Side-chain replacements in a minibinder against bacterial acylphosphatase

The target is a bacterial acylphosphatase: MVCFCIKISGLVQGVFFRYSAKVEAEKLALVGYVKNLDDGLVESVVCGKAEKIDEFVKWCHKGPVLAQVEKVEIKEIPFRKFENFNIV

The starting binder is a 90-residue minibinder: MSEYDFTPEERAIVEDRFRRLRRDSRKKGISEKAVEEFRDSFLYDGEAADFLENVRRAARNREDVLRLMREAYRLFGEEFIRMRLERMAQ

The site on the target comprises a loop from Gln13 to Phe16, the following helix with Arg18, Tyr19, Val23 and Glu26, and nearby loop residues Pro64 to Leu66 and Ile87. The binder faces it with helices 2, 3 and 4. All structures and binding effects here are computed, not measured. Each mutant is a variant of the best binder so far, the incumbent, and is compared with it.

Phe51→Ser removes a helix 3 ring that rests on target Gly14. Predicted binding is weaker, so the starting design stays. The mutant has no reliable pose, but serine is probably too small and polar to cover that part of the loop.

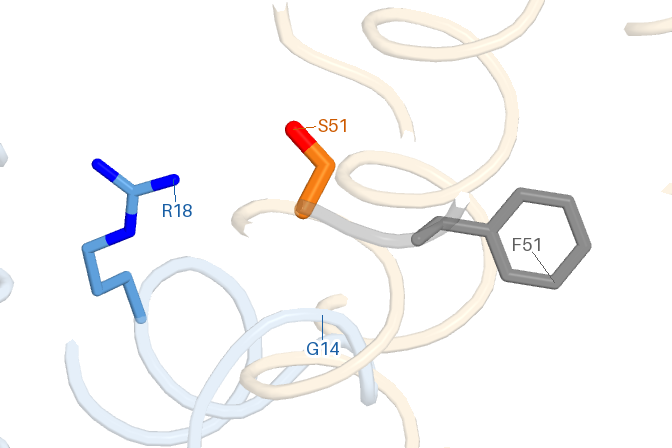
Phe51→Ser overlaid on the earlier pose near target Gly14 and Arg18, with the old side chain gray, the new one orange and target residues blue. The close-ups each come from a single predicted structure, whose polar contacts are dashed; the description keeps to bonds found in a majority of the models.

Ser41→Phe changes a helix 2 residue that only grazes target Tyr19 and Ile87. The calculation favors it, and it becomes the incumbent. The ring lies against target Arg18, Tyr19 and Ile87, likely burying surface that serine could hardly reach.

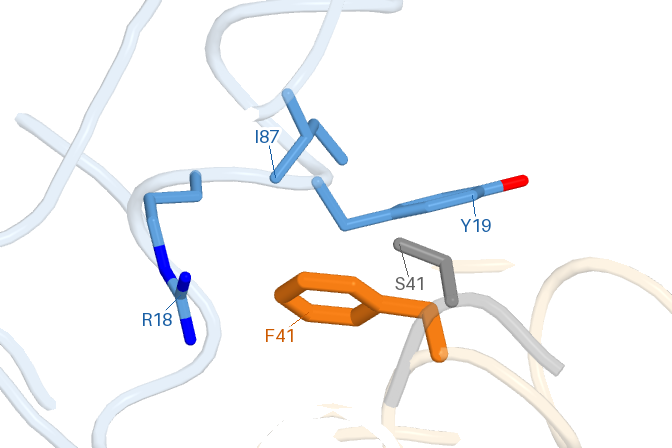
Ser41→Phe beside target Arg18, Tyr19 and Ile87.

Phe38→Ser + Phe76→Asp + Met83→His alters helices 2 and 4. Phe38 touches target Phe16 and Tyr19, Phe76 meets target Val15, Phe16 and Leu66, and Met83 spans target Phe16, Tyr19, Ser20 and Val23. By the model, this mutant is far less likely to bind. No dependable pose emerges. Putting polar groups against a largely nonpolar surface is the probable cause, though the blame cannot be divided.

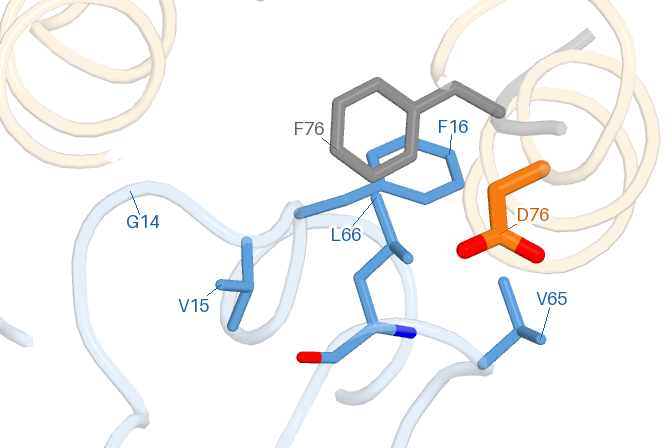
Phe76→Asp overlaid on the earlier pose near target Val15, Phe16 and Leu66.

Gln90→Glu changes the binder's C-terminal residue, which leans on target Lys27. Predicted binding is essentially unchanged, and Gln90 stays. Despite its opposite charge, glutamate makes no lasting contact with the lysine, perhaps because the chain end is mobile.

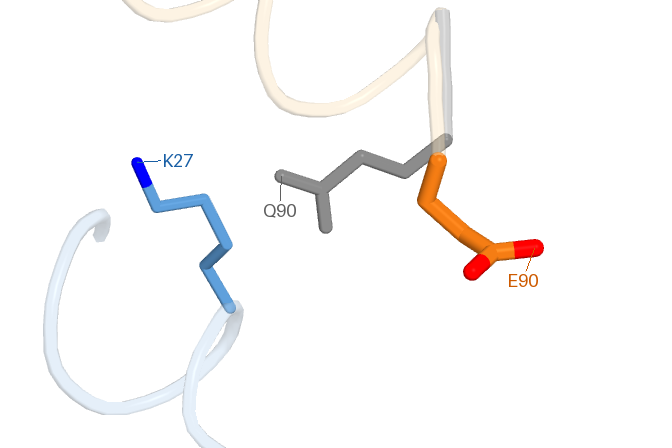
Gln90→Glu near target Lys27.

Next is Glu47→Trp + Phe76→Ile + Phe80→Val. Glu47, on helix 3, sits against target Gly14, hydrogen-bonds to the backbone of Val15 and Phe16, and forms a salt bridge with Arg18. Phe76 covers target Val15, Phe16 and Leu66, while Phe80 meets target Tyr19. The calculation strongly disfavors the set and cannot place it with confidence. Tryptophan cannot reproduce the carboxylate's interactions, and the smaller helix 4 residues may add to the loss.

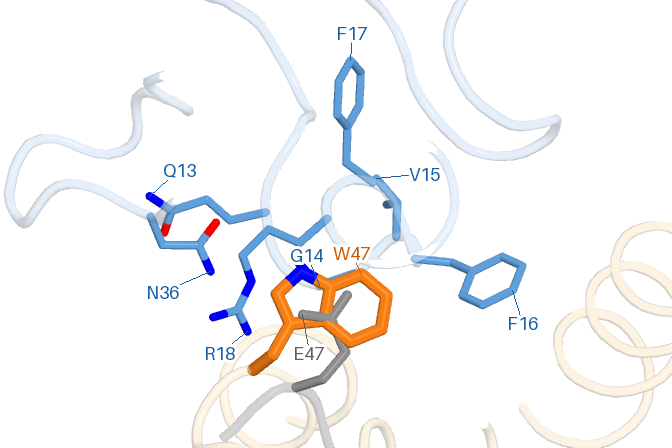
Glu47→Trp overlaid on the earlier pose near target Gln13 through Arg18.

Phe38→Ile acts alone on the helix 2 ring that contacts target Phe16 and Tyr19. Predicted binding is much weaker, with no trustworthy pose. Since isoleucine is also hydrophobic, the position seems to need the reach or flat shape of a ring.

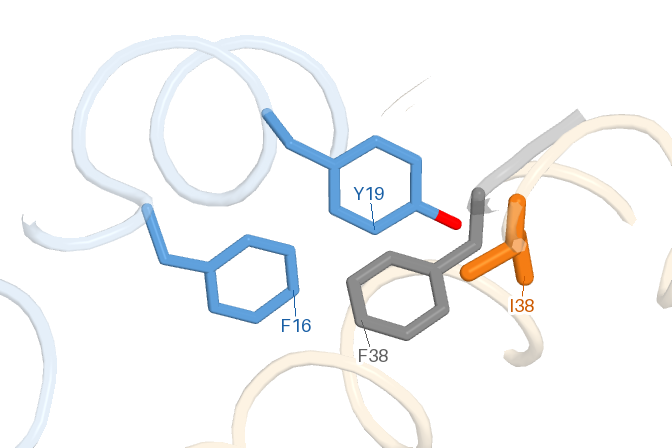
Phe38→Ile overlaid on the earlier pose near target Phe16 and Tyr19.

Glu47→Lys reverses the charge that engages target Arg18 and the backbone of Val15 and Phe16. The model finds binding far less likely and settles on no clear pose. Lysine cannot accept hydrogen bonds from backbone NH groups, and it presumably repels the arginine too.

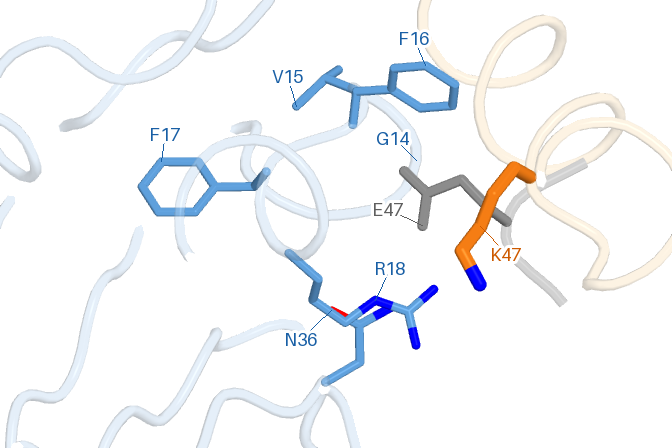
Glu47→Lys beside target Val15, Phe16 and Arg18.

In Asn54→Phe + Leu75→Ile + Glu79→Phe, the original Asn54 on helix 3 hydrogen-bonds to the backbone of target Gln13 and Gly14. On helix 4, Leu75 brushes target Val65 and Leu66, and Glu79 touches target Phe16. This combination is heavily disfavored by the calculation. Without a reliable pose the cause is uncertain, but phenylalanine cannot keep the asparagine's hydrogen bonds, and the added rings may crowd the interface.

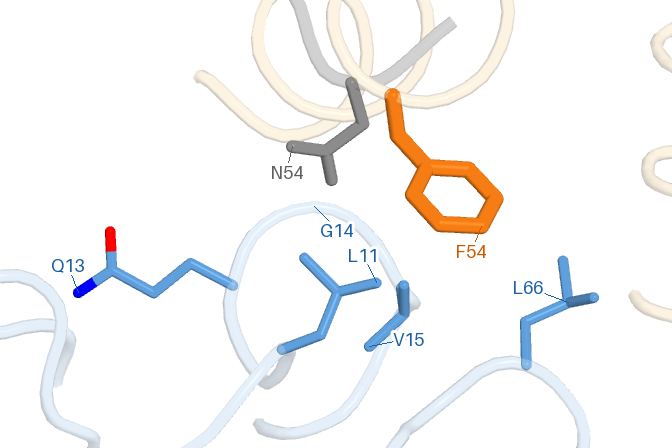
Asn54→Phe beside target Gln13, Gly14 and Val15.

Arg84→His replaces a helix 4 residue that, in the incumbent, only skims target Tyr19. Predicted binding is much stronger, and the mutant takes over. Histidine hydrogen-bonds to Tyr19, plausibly because a shorter, less flexible side chain holds its polar group in place. Contacts also shift elsewhere: binder Glu47 gains a hydrogen bond to the target Gly14 backbone, Phe51 reaches target Phe16, and Ala72 reaches target Leu66. Meanwhile binder Phe76 leaves target Val15 and Leu66, and Met83 leaves target Tyr19.

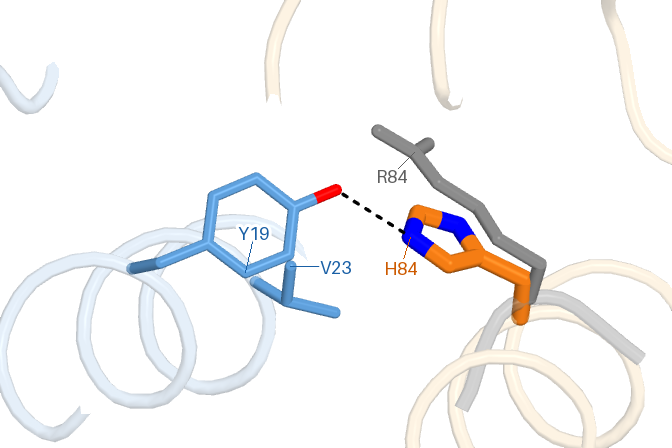
Arg84→His beside target Tyr19 and Val23.

Phe41→Ile + Phe42→Tyr changes neighbors on helix 2. Both touch target Phe16, and Phe41 also covers target Arg18, Tyr19 and Ile87. The pair is much less likely to bind, by the model. Tyr42 keeps its contact, but Ile41 loses target Phe16 and Arg18, which suggests that the missing ring matters. A new salt bridge from binder Glu37 to target Lys22 does not compensate.

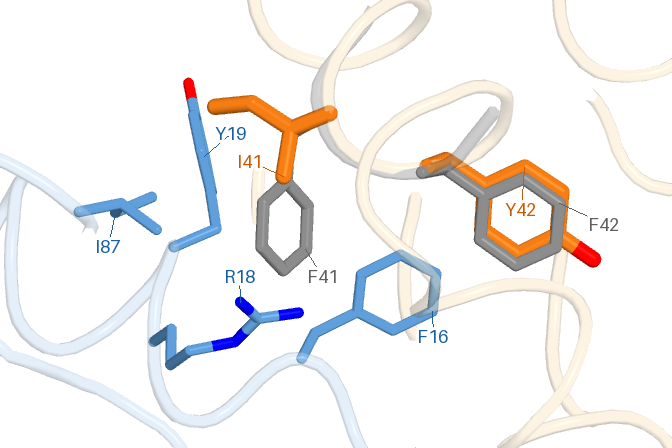
Phe41→Ile + Phe42→Tyr among target Phe16, Arg18, Tyr19 and Ile87.

Glu37→Phe + Phe42→Tyr pairs the same change beside target Phe16 with one at a residue that hardly reaches target Tyr19. Predicted binding falls sharply, and there is no dependable pose to explain why. Tyr42 is common to this mutant and the previous one, so its hydroxyl may be unwelcome, but neither isolates it.

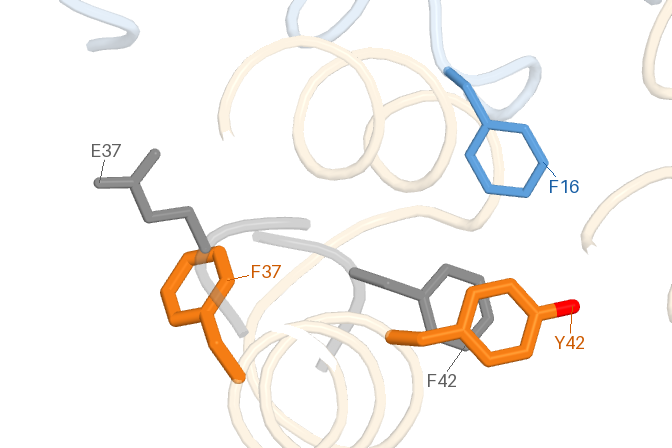
Glu37→Phe + Phe42→Tyr overlaid on the earlier pose near target Phe16.

Asp45→Thr + Ala72→Asn involves a helix 2 residue whose backbone hydrogen-bonds to target Arg18, and a helix 4 residue against target Leu66. The calculation favors the pair, and both are carried forward. Thr45 keeps the backbone bond and adds a side-chain hydrogen bond to Arg18, while Asn72 still meets Leu66. The added bond is a reasonable explanation, although either replacement could contribute.

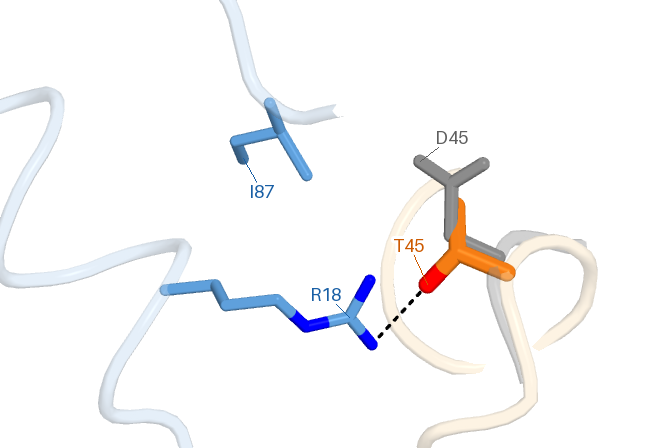
Asp45→Thr beside target Arg18 and Ile87.

Thr45→Gly + Glu47→Asp trims side chains that hold target Arg18, with Glu47 also gripping the target loop from Gly14 to Phe16. Modelled binding is far weaker. Gly45 retains only the backbone bond. Asp47 keeps the salt bridge and the bond to Phe16, but loses Gly14 and Val15. Charge alone appears insufficient without glutamate's reach, and glycine may also loosen helix 2.

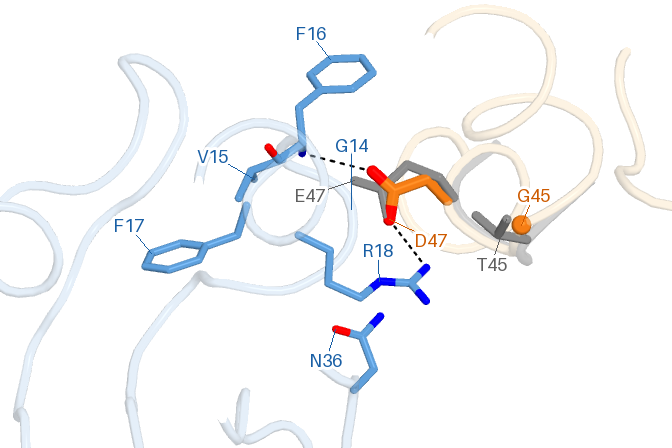
Thr45→Gly + Glu47→Asp near target Gly14 through Arg18.

Phe41→Arg exchanges the ring lying across target Phe16, Arg18, Tyr19 and Ile87 for a positive side chain. It is strongly disfavored by the calculation. Arg41 touches only Ile87, and binder Thr45 loses its hydrogen bonds to target Arg18. Lost packing and repulsion between the arginines are both plausible causes.

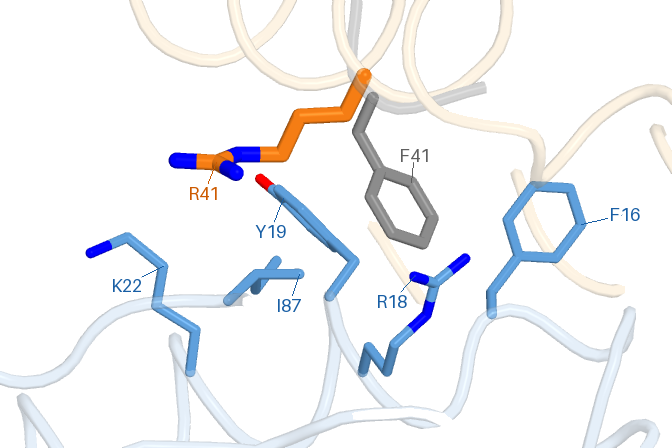
Phe41→Arg among target Phe16, Arg18, Tyr19 and Ile87.

Thr45→Glu + Phe76→Asn + His84→Arg changes the residues that hydrogen-bond to target Arg18 and Tyr19, along with Phe76, now against target Phe16 and Tyr19. The model rates binding as far less likely. Glu45 keeps only the backbone bond, Asn76 touches only Phe16, and Arg84 scarcely meets Tyr19. Undoing the histidine replacement probably explains much of this, given its large effect alone.

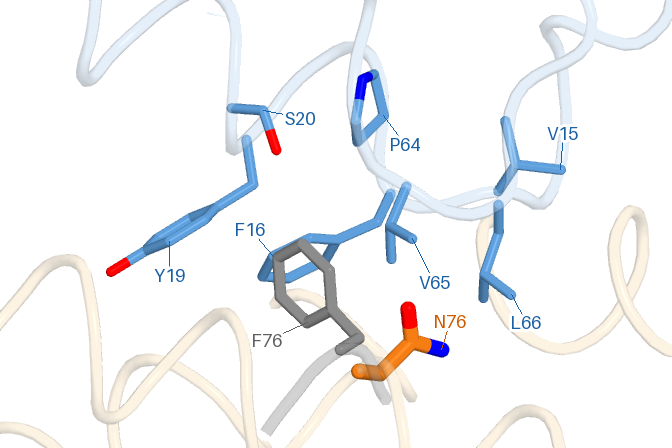
Phe76→Asn near target Phe16, Tyr19 and Leu66.

In Arg39→Tyr + Tyr73→Leu + Phe76→Ala, neither Arg39 nor Tyr73 has a persistent target contact, while Phe76 rests on target Phe16 and Tyr19. Predicted binding is stronger, making this the incumbent. Leu73 and Ala76 both touch target Phe16, and Tyr39 stays out of steady contact. Shrinking residue 76 may let helix 4 settle differently around Phe16, but the gain belongs to the set.

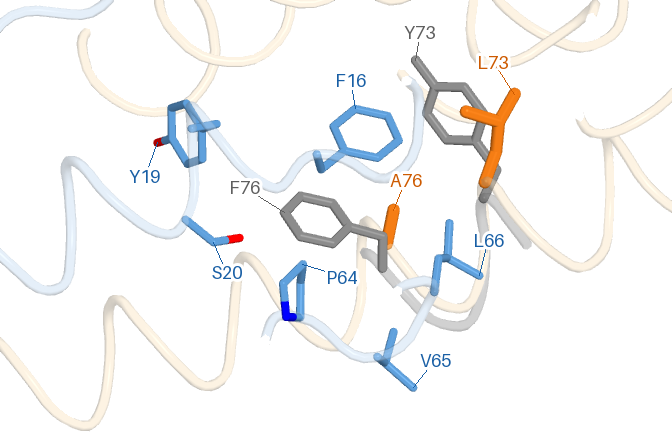
Tyr73→Leu + Phe76→Ala near target Phe16, Tyr19 and Pro64 to Leu66.

Phe41→Asp + Glu79→Leu replaces the ring over target Phe16, Arg18, Tyr19 and Ile87, plus a glutamate that now lies against target Pro64 and Val65 and hydrogen-bonds to the Val65 backbone. The calculation disfavors it by a wide margin. Asp41 merely grazes Tyr19 and Ile87, and Leu79 keeps only Pro64. Losing the ring fits the other results at position 41, though the missing hydrogen bond may count too.

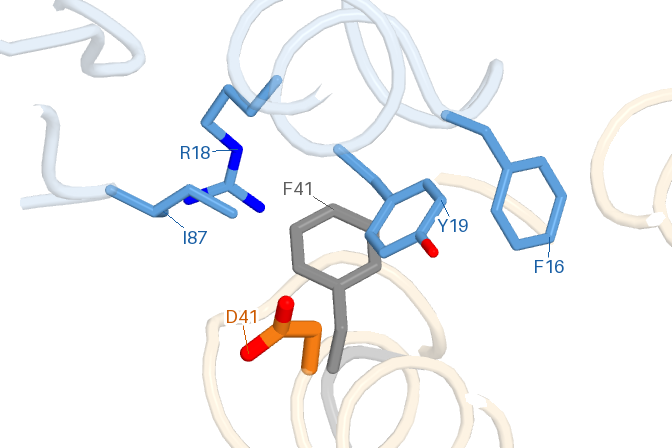
Phe41→Asp among target Phe16, Arg18, Tyr19 and Ile87.

The best design overall carries Arg39→Tyr + Ser41→Phe + Asp45→Thr + Ala72→Asn + Tyr73→Leu + Phe76→Ala + Arg84→His. It has a confidently modelled interface and much stronger predicted binding than the start.

Its sequence is: MSEYDFTPEERAIVEDRFRRLRRDSRKKGISEKAVEEFYDFFLYTGEAADFLENVRRAARNREDVLRLMRENLRLAGEEFIRMHLERMAQ

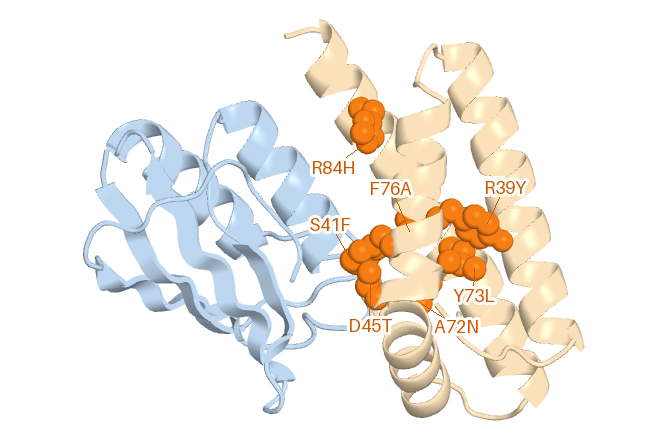
The final complex, with the target pale blue, the binder pale orange and side chains that differ from the start as orange spheres.

Against this target, the predictions favor aromatic packing around its Phe16 and Tyr19. The clearest cases are binder Phe38 and Phe41, followed by Phe51. Binder Phe42, Phe80 and Met83 add nonpolar contacts but are never varied alone. Position 76 can be small, at least alongside Leu73 and Tyr39.

The favored polar side chains have the right reach as well as the right chemistry: Glu47 for the target's loop backbone and Arg18, His84 for target Tyr19, and probably Thr45 for target Arg18. Binder Asn54, Glu79 and Arg87 complete the modelled rim at target Gln13, Val65 and Glu26, respectively. The predictions argue against giving up the rings at 38, 41 or 51, placing positive charge at 41 or 47 beside target Arg18, and, less certainly, shortening Glu47 or putting tyrosine at 42.